Client: The target is the ribosomal silencing factor RsfS from Clostridia: MTPEQTLEAIVRAADSKKARDITAIRVFEQTTLTDYFVVMTGTSTTHIRALSEEIELKLKREHEVVPHHIEGITSNWILMDYTSVVVHIFLEEARELYAIERLWSDAQKVDVEPYLVKKEEEAK

The starting design is a 90-residue minibinder: SRSEEAVRRLEAALEKLEEAVKSGSNPLRKAALIKEMAVKFIEHLREELAEARSEEDRREIAERIERVAEPLERLAEAYEEKAEEERRRQ

What is the site like?

Consultant: The binder's first two helices meet a hydrophobic surface that includes target Leu33, Trp77, Leu79, Tyr98, Leu103 and Trp104, with the target's charged Glu71, Asp81 and Arg102 nearby. Every structure and binding effect we discuss is computed, not measured. Each mutant is built on, and compared with, the best design so far, called the reference.

Client: What do Arg9→Thr and Ala13→Gly do in helix 1?

Consultant: Together they are expected to hurt. In the reference, Arg9 hydrogen-bonds to the backbone of target Glu96, and Ala13 rests against target Tyr98. The mutant cannot be placed reliably, but threonine probably lacks the reach, and glycine tends to loosen a helix.

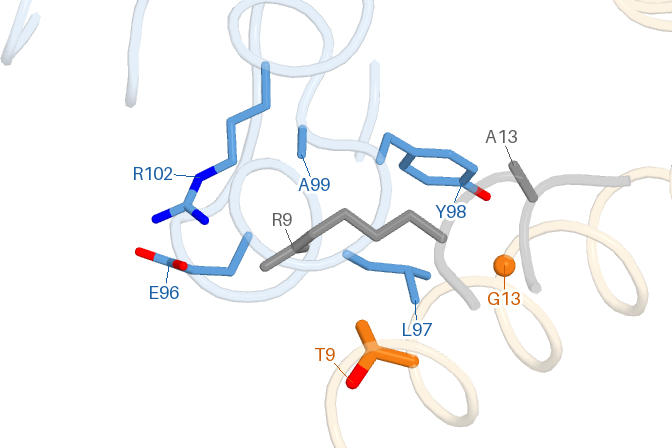
Arg9→Thr and Ala13→Gly near target Glu96, Tyr98 and Ala99, with old side chains gray, new ones orange and target residues blue. Each close-up shows one of several predicted models, with close polar atoms joined by dashes; the text goes by what most predictions agree on, which may be fewer bonds.

Client: And Glu36→Met, in helix 2?

Consultant: Predicted binding is weaker. Glu36 hydrogen-bonds to target Thr31 and lies against target Leu33. Methionine might keep the packing but is a poor hydrogen-bond partner, a plausible cause, although its placement is uncertain.

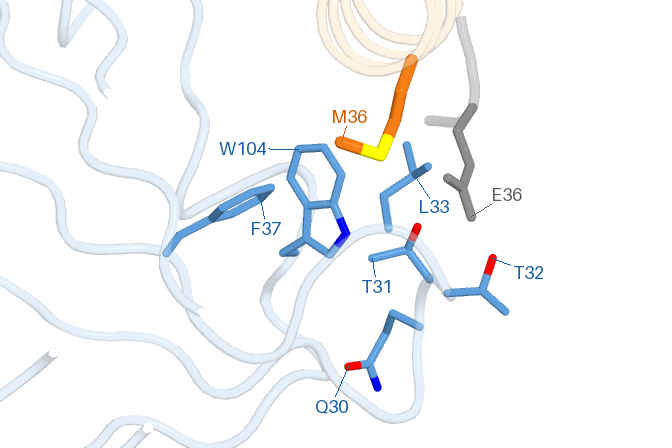
Glu36→Met with target Thr31, Leu33 and Trp104.

Client: What about Lys16→Met in helix 1 with Pro27→Tyr in the following loop?

Consultant: The pair is predicted to be deleterious. Tyr27 lies against target Glu71, which proline only grazes, while position 16 loses its faint touch on target Tyr98. Binder Lys40 trades a hydrogen bond to the backbone of target Gln30 for packing with target Trp104. These mixed changes don't explain the result.

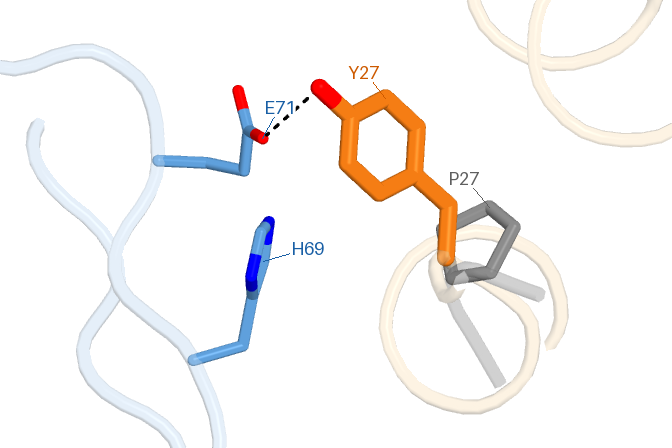
Pro27→Tyr beside target His69 and Glu71.

Client: How do Arg29→Tyr and Lys30→His fare, early in helix 2?

Consultant: They are expected to hurt. Arg29 forms a salt bridge with target Asp81, and Lys30 lies along target Glu71, Trp77 and Leu79. No dependable arrangement emerges for the mutant. Two rings may be poor substitutes for flexible, positive side chains beside these acids.

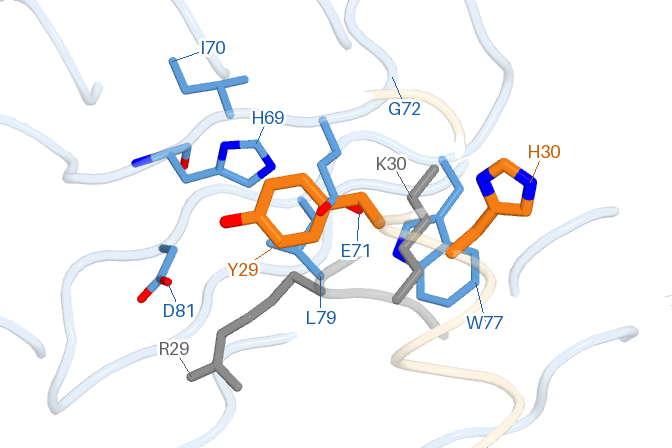
Arg29→Tyr and Lys30→His among target Glu71, Trp77, Leu79 and Asp81.

Client: What happens with Lys40→Arg, further along that helix?

Consultant: It weakens predicted binding. Lys40 donates a hydrogen bond to the backbone of target Gln30. Arginine keeps the charge, so its broader tip may be the difficulty, though the mutant's structure is too uncertain to tell.

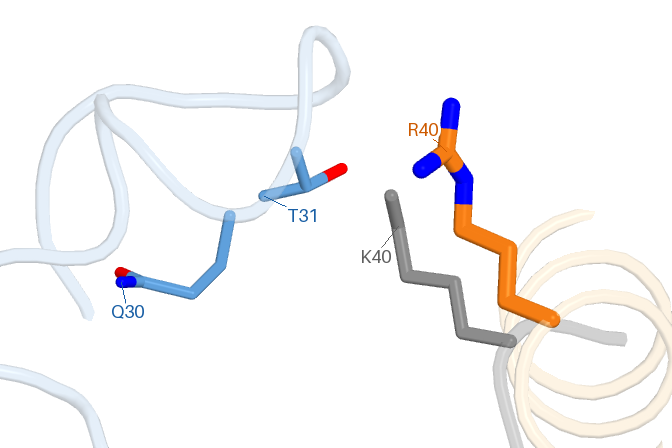
Lys40→Arg next to target Gln30 and Thr31.

Client: And Arg29→Asn with Lys40→Leu?

Consultant: Predicted binding is much weaker, and the binder has no well-defined placement. Asparagine cannot replace the salt bridge to target Asp81, and leucine's side chain cannot hydrogen-bond to target Gln30. Either loss could contribute.

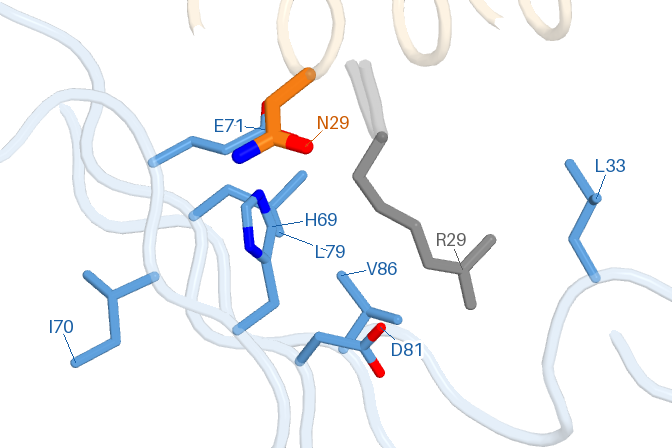
Arg29→Asn near target Leu33, Leu79 and Asp81.

Client: What of Ala32→Tyr and Met37→Phe, both in helix 2?

Consultant: That combination is predicted to be strongly deleterious. Ala32 just brushes target Leu33, while Met37 nestles among target Ile100, Leu103 and Trp104. The new rings may crowd the interface, but there is no trustworthy model of the mutant to confirm it.

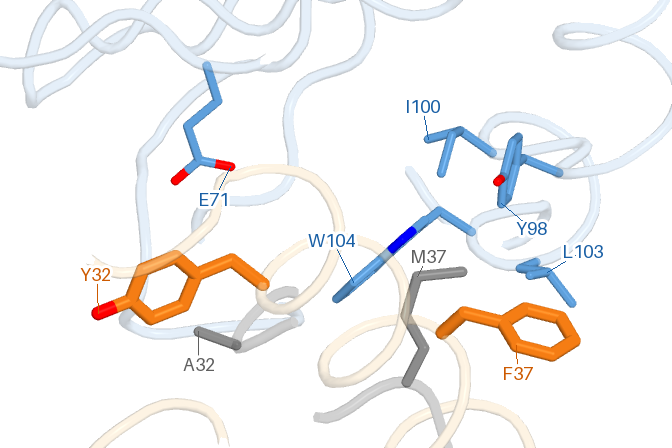
Ala32→Tyr and Met37→Phe with target Tyr98, Ile100, Leu103 and Trp104.

Client: Suppose Glu5→Gln, in helix 1, accompanies Arg29→Asn.

Consultant: This is expected to hurt. Glu5 pairs with target Arg102, and Arg29 with target Asp81. Neutral amides can form neither salt bridge. The mutant's contacts are unresolved, and the two effects cannot be separated.

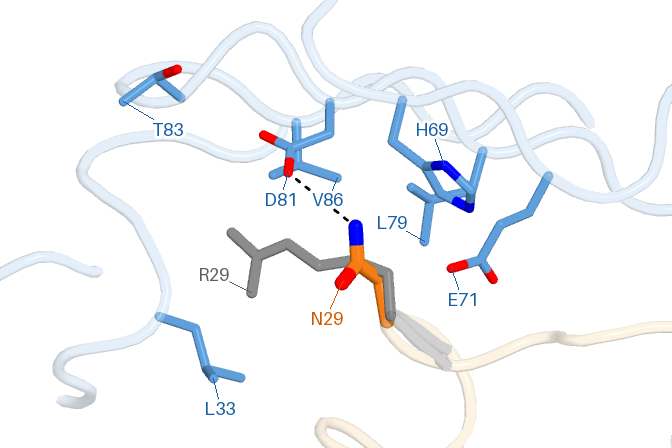
Arg29→Asn amid target Leu33, Asp81 and Thr83.

Client: What does Met37→Leu do alone?

Consultant: Predicted binding is weaker. Leucine is also hydrophobic, but it is shorter and branched, so it may fit less well against target Ile100, Leu103 and Trp104. That is an inference, since the mutant has no reliable pose.

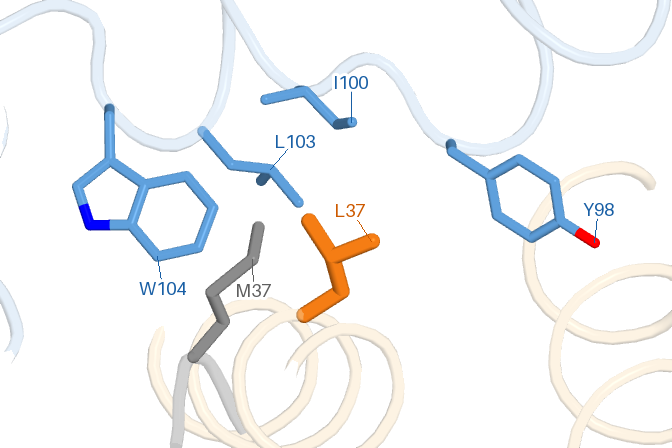
Met37→Leu with target Ile100, Leu103 and Trp104.

Client: How about Glu5→Met with Lys30→Ile?

Consultant: Predicted binding is stronger, and this mutant becomes the reference. Met5 gives up the salt bridge to target Arg102 and finds no lasting partner. Ile30 sits against target His69 and Glu71, without lysine's contacts to target Trp77 and Leu79. The binder shifts: its Ala6 meets target Leu97 and its Asn26 hydrogen-bonds to target Glu71, while its Arg9 leaves target Glu96 and the like-charged Arg102. The new seating may explain the gain, but neither mutation can take the credit alone.

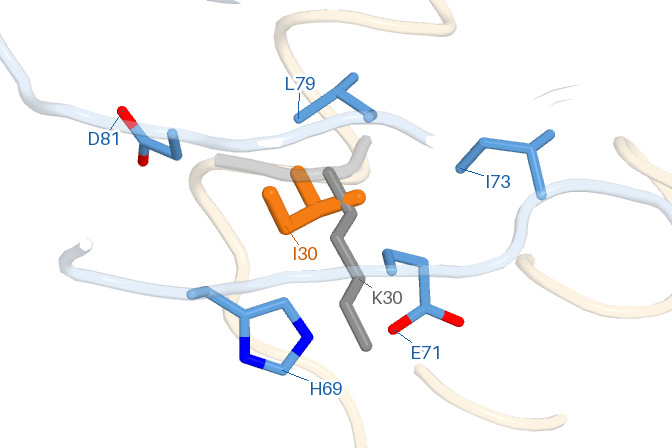
Lys30→Ile near target His69, Glu71 and Leu79.

Client: On that reference, what does Arg29→Tyr do?

Consultant: It is expected to hurt greatly. In the reference, Arg29 still bridges to target Asp81 and hydrogen-bonds to the target backbone at Leu33 and Thr83. Tyrosine's placement is unclear, but like asparagine it lacks arginine's charge and fan of hydrogen-bond donors. This single mutation suggests that the polar network matters.

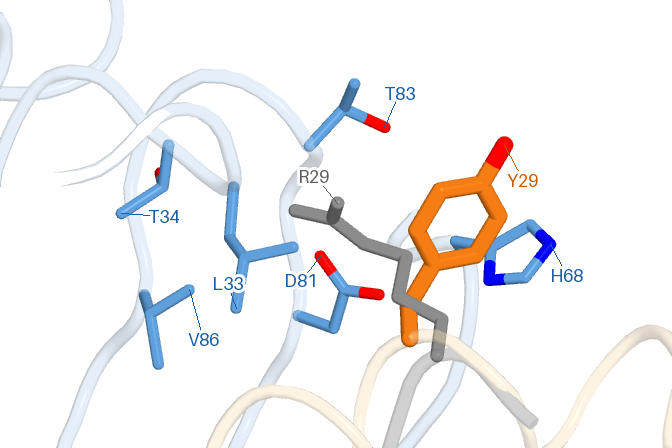
Arg29→Tyr with target Leu33, Asp81 and Thr83.

Client: And Glu36→Ile together with Lys40→Arg?

Consultant: Predicted binding is far weaker, with no settled pose. Glu36 hydrogen-bonds to target Thr31, and Lys40 now lies against target Leu103 and Trp104. Isoleucine forfeits that bond and arginine may disturb the packing, in keeping with the earlier single mutations at these positions.

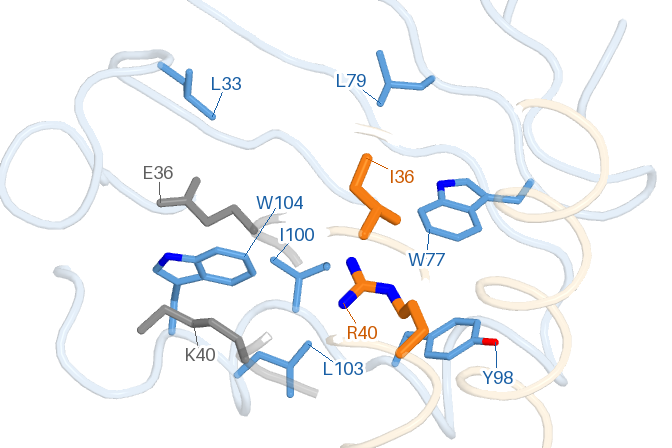
Glu36→Ile and Lys40→Arg near target Leu33, Leu103 and Trp104.

Client: What about Ala6→Glu, in helix 1?

Consultant: It is predicted to be strongly beneficial, and joins Met5 and Ile30 in the reference. Glu6 keeps alanine's packing with target Leu97 and its backbone hydrogen bond to target Tyr98. The longer side chain adds a hydrogen bond to target Asn76 and lies along target Glu93 and Ala94. Those additions apparently outweigh any repulsion from that neighboring acid.

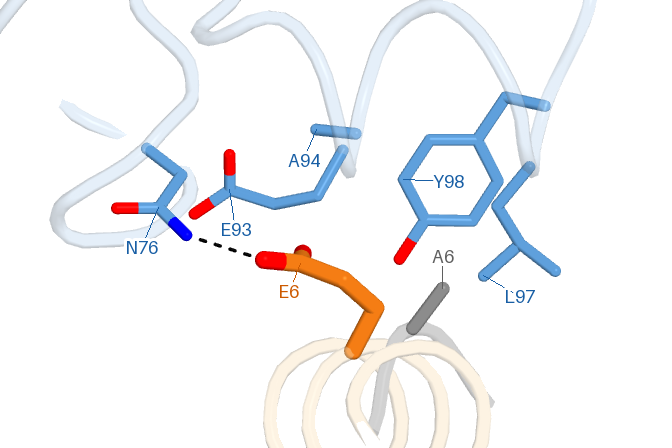
Ala6→Glu among target Asn76, Glu93, Ala94 and Leu97.

Client: How do Ile30→Met and Ile34→Arg fare in helix 2?

Consultant: They are expected to hurt substantially. Ile30 contacts target His69 and Glu71, and Ile34 covers target Ile73 and Trp77. Putting a charge on that hydrophobic patch may be costly, but the mutant's geometry is uncertain and either change could be responsible.

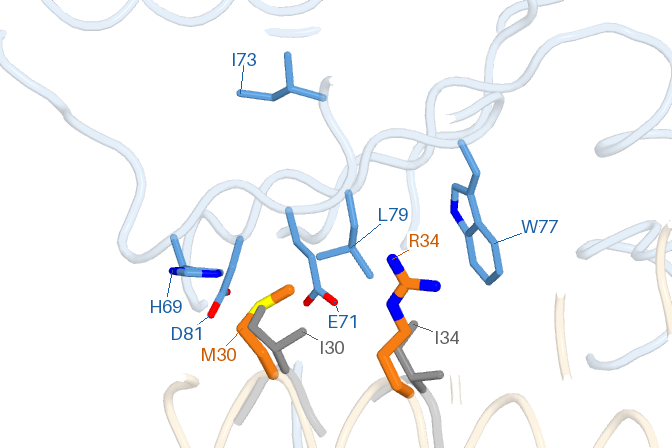
Ile30→Met and Ile34→Arg with target His69, Glu71, Ile73 and Trp77.

Client: And Lys16→Phe?

Consultant: Predicted binding is much weaker. Lys16 only skims target Glu71 and Gly72, and phenylalanine makes no persistent contact. Yet the binder moves, and its Glu6 loses target Asn76 and Ala94. A peripheral residue may thus help set the pose, perhaps here through attraction to target Glu71.

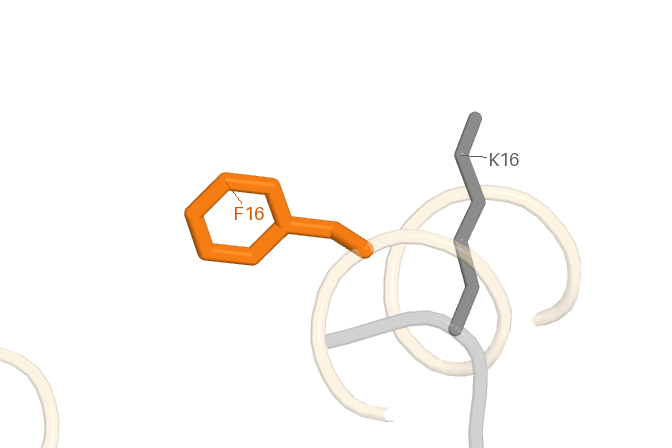
Lys16→Phe, with no target residue close enough to be drawn.

Client: What about Glu19→Tyr in helix 1 with His44→Glu in helix 2?

Consultant: The pair is predicted to be strongly deleterious. Position 19 has no stable target partner either way. His44 rests against target Arg102 and Leu103, and Glu44 exchanges that packing for a salt bridge to the same arginine. The binder also shifts, breaking the bond from its Glu6 to target Asn76. The new bridge seems not to repay these losses.

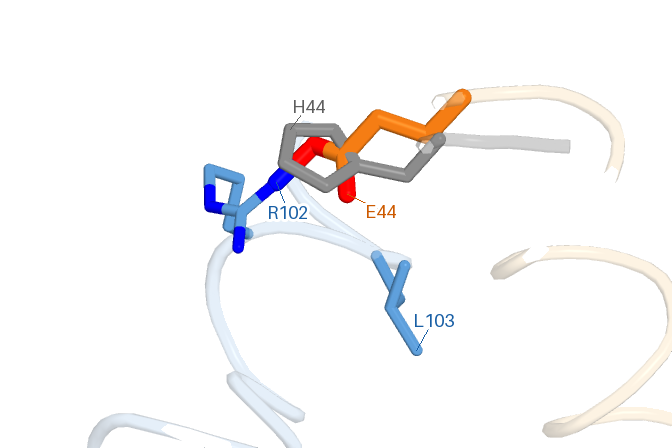
His44→Glu beside target Arg102 and Leu103.

Client: What does Ile34→Arg do by itself?

Consultant: It makes predicted binding far weaker. Arg34 gains a salt bridge and a backbone hydrogen bond with target Glu71, and touches target Trp77 and Leu79, but leaves target Ile73. Binder Asn26 loses its bond to target Glu71, and binder Glu6 its backbone bond to target Tyr98. Arginine may be displacing useful interactions while bringing charge onto a nonpolar surface.

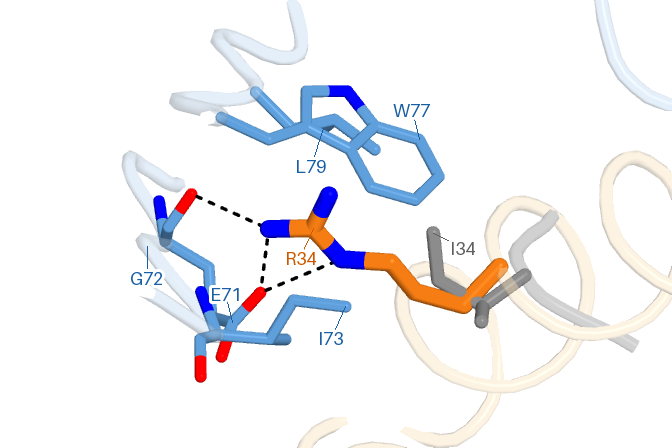
Ile34→Arg among target Glu71, Ile73, Trp77 and Leu79.

Client: And Ala13→Phe with Ile30→Met?

Consultant: They are expected to hurt considerably. Ala13 fits against target Ile73, whereas Phe13 holds no regular contact. Met30 keeps isoleucine's partners and adds target Ile73 and Leu79, but the binder shifts and its Glu6 loses target Asn76. Either larger side chain could be pushing it out of position.

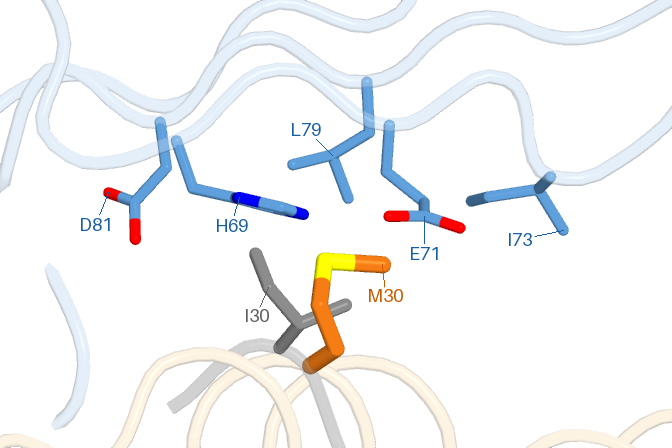
Ile30→Met with target His69, Glu71, Ile73 and Leu79.

Client: What happens when Lys16→Phe and His44→Glu are combined?

Consultant: Predicted binding is much weaker. Phe16 merely grazes target Glu71, and Glu44 again swaps packing for a salt bridge with target Arg102. The pose changes, separating binder Glu6 from target Asn76 and Ala94. That recurring loss suggests the Glu6 contacts depend on precise seating.

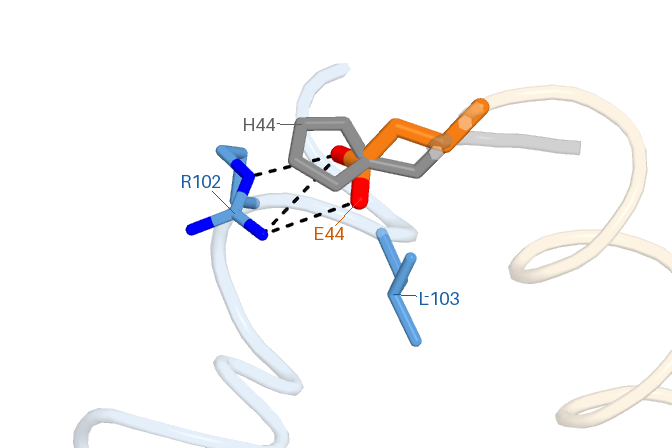
His44→Glu with target Arg102 and Leu103.

Client: Which design comes out best overall?

Consultant: The one carrying Glu5→Met, Ala6→Glu and Lys30→Ile. Its predicted binding is far stronger than the starting design's, and its interface is modelled with confidence. Its sequence is: SRSEMEVRRLEAALEKLEEAVKSGSNPLRIAALIKEMAVKFIEHLREELAEARSEEDRREIAERIERVAEPLERLAEAYEEKAEEERRRQ

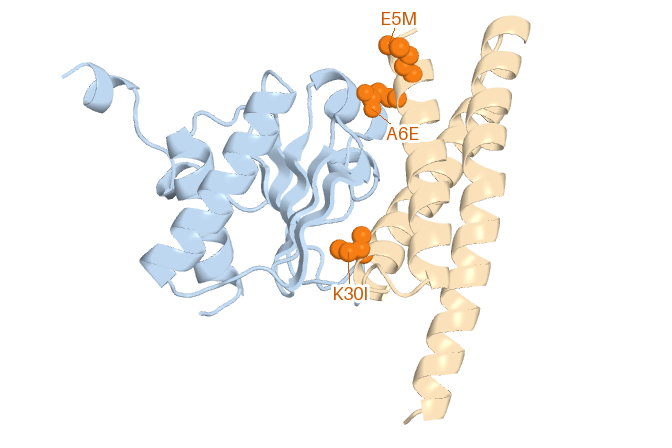
The final complex, with the target pale blue, the binder pale orange and the side chains of binder Met5, Glu6 and Ile30 as orange spheres.

Client: So what does this target want from a binder?

Consultant: The predictions favor a hydrophobic core held in place by specific polar contacts. The best-supported polar positions are Glu6, reaching target Asn76; Arg29, pairing with target Asp81; and Glu36, bonding to target Thr31. In the core, they favor Ile34 on target Ile73 and Trp77, and a flexible Met37 against target Leu103 and Trp104, with Lys40 alongside. Binder Leu10, Leu33 and Phe41 add modelled packing, though no mutant tests them. Ile30, a small Ala13 and His44 belong to the preferred arrangement too, on evidence from paired mutations only.

The predictions disfavor removing those polar anchors, putting arginine at binder position 34, or introducing aromatic bulk at the rim, as at position 16. A new salt bridge or extra packing is not expected to help when it comes at the cost of the existing hydrogen bonds, especially those made by binder Glu6.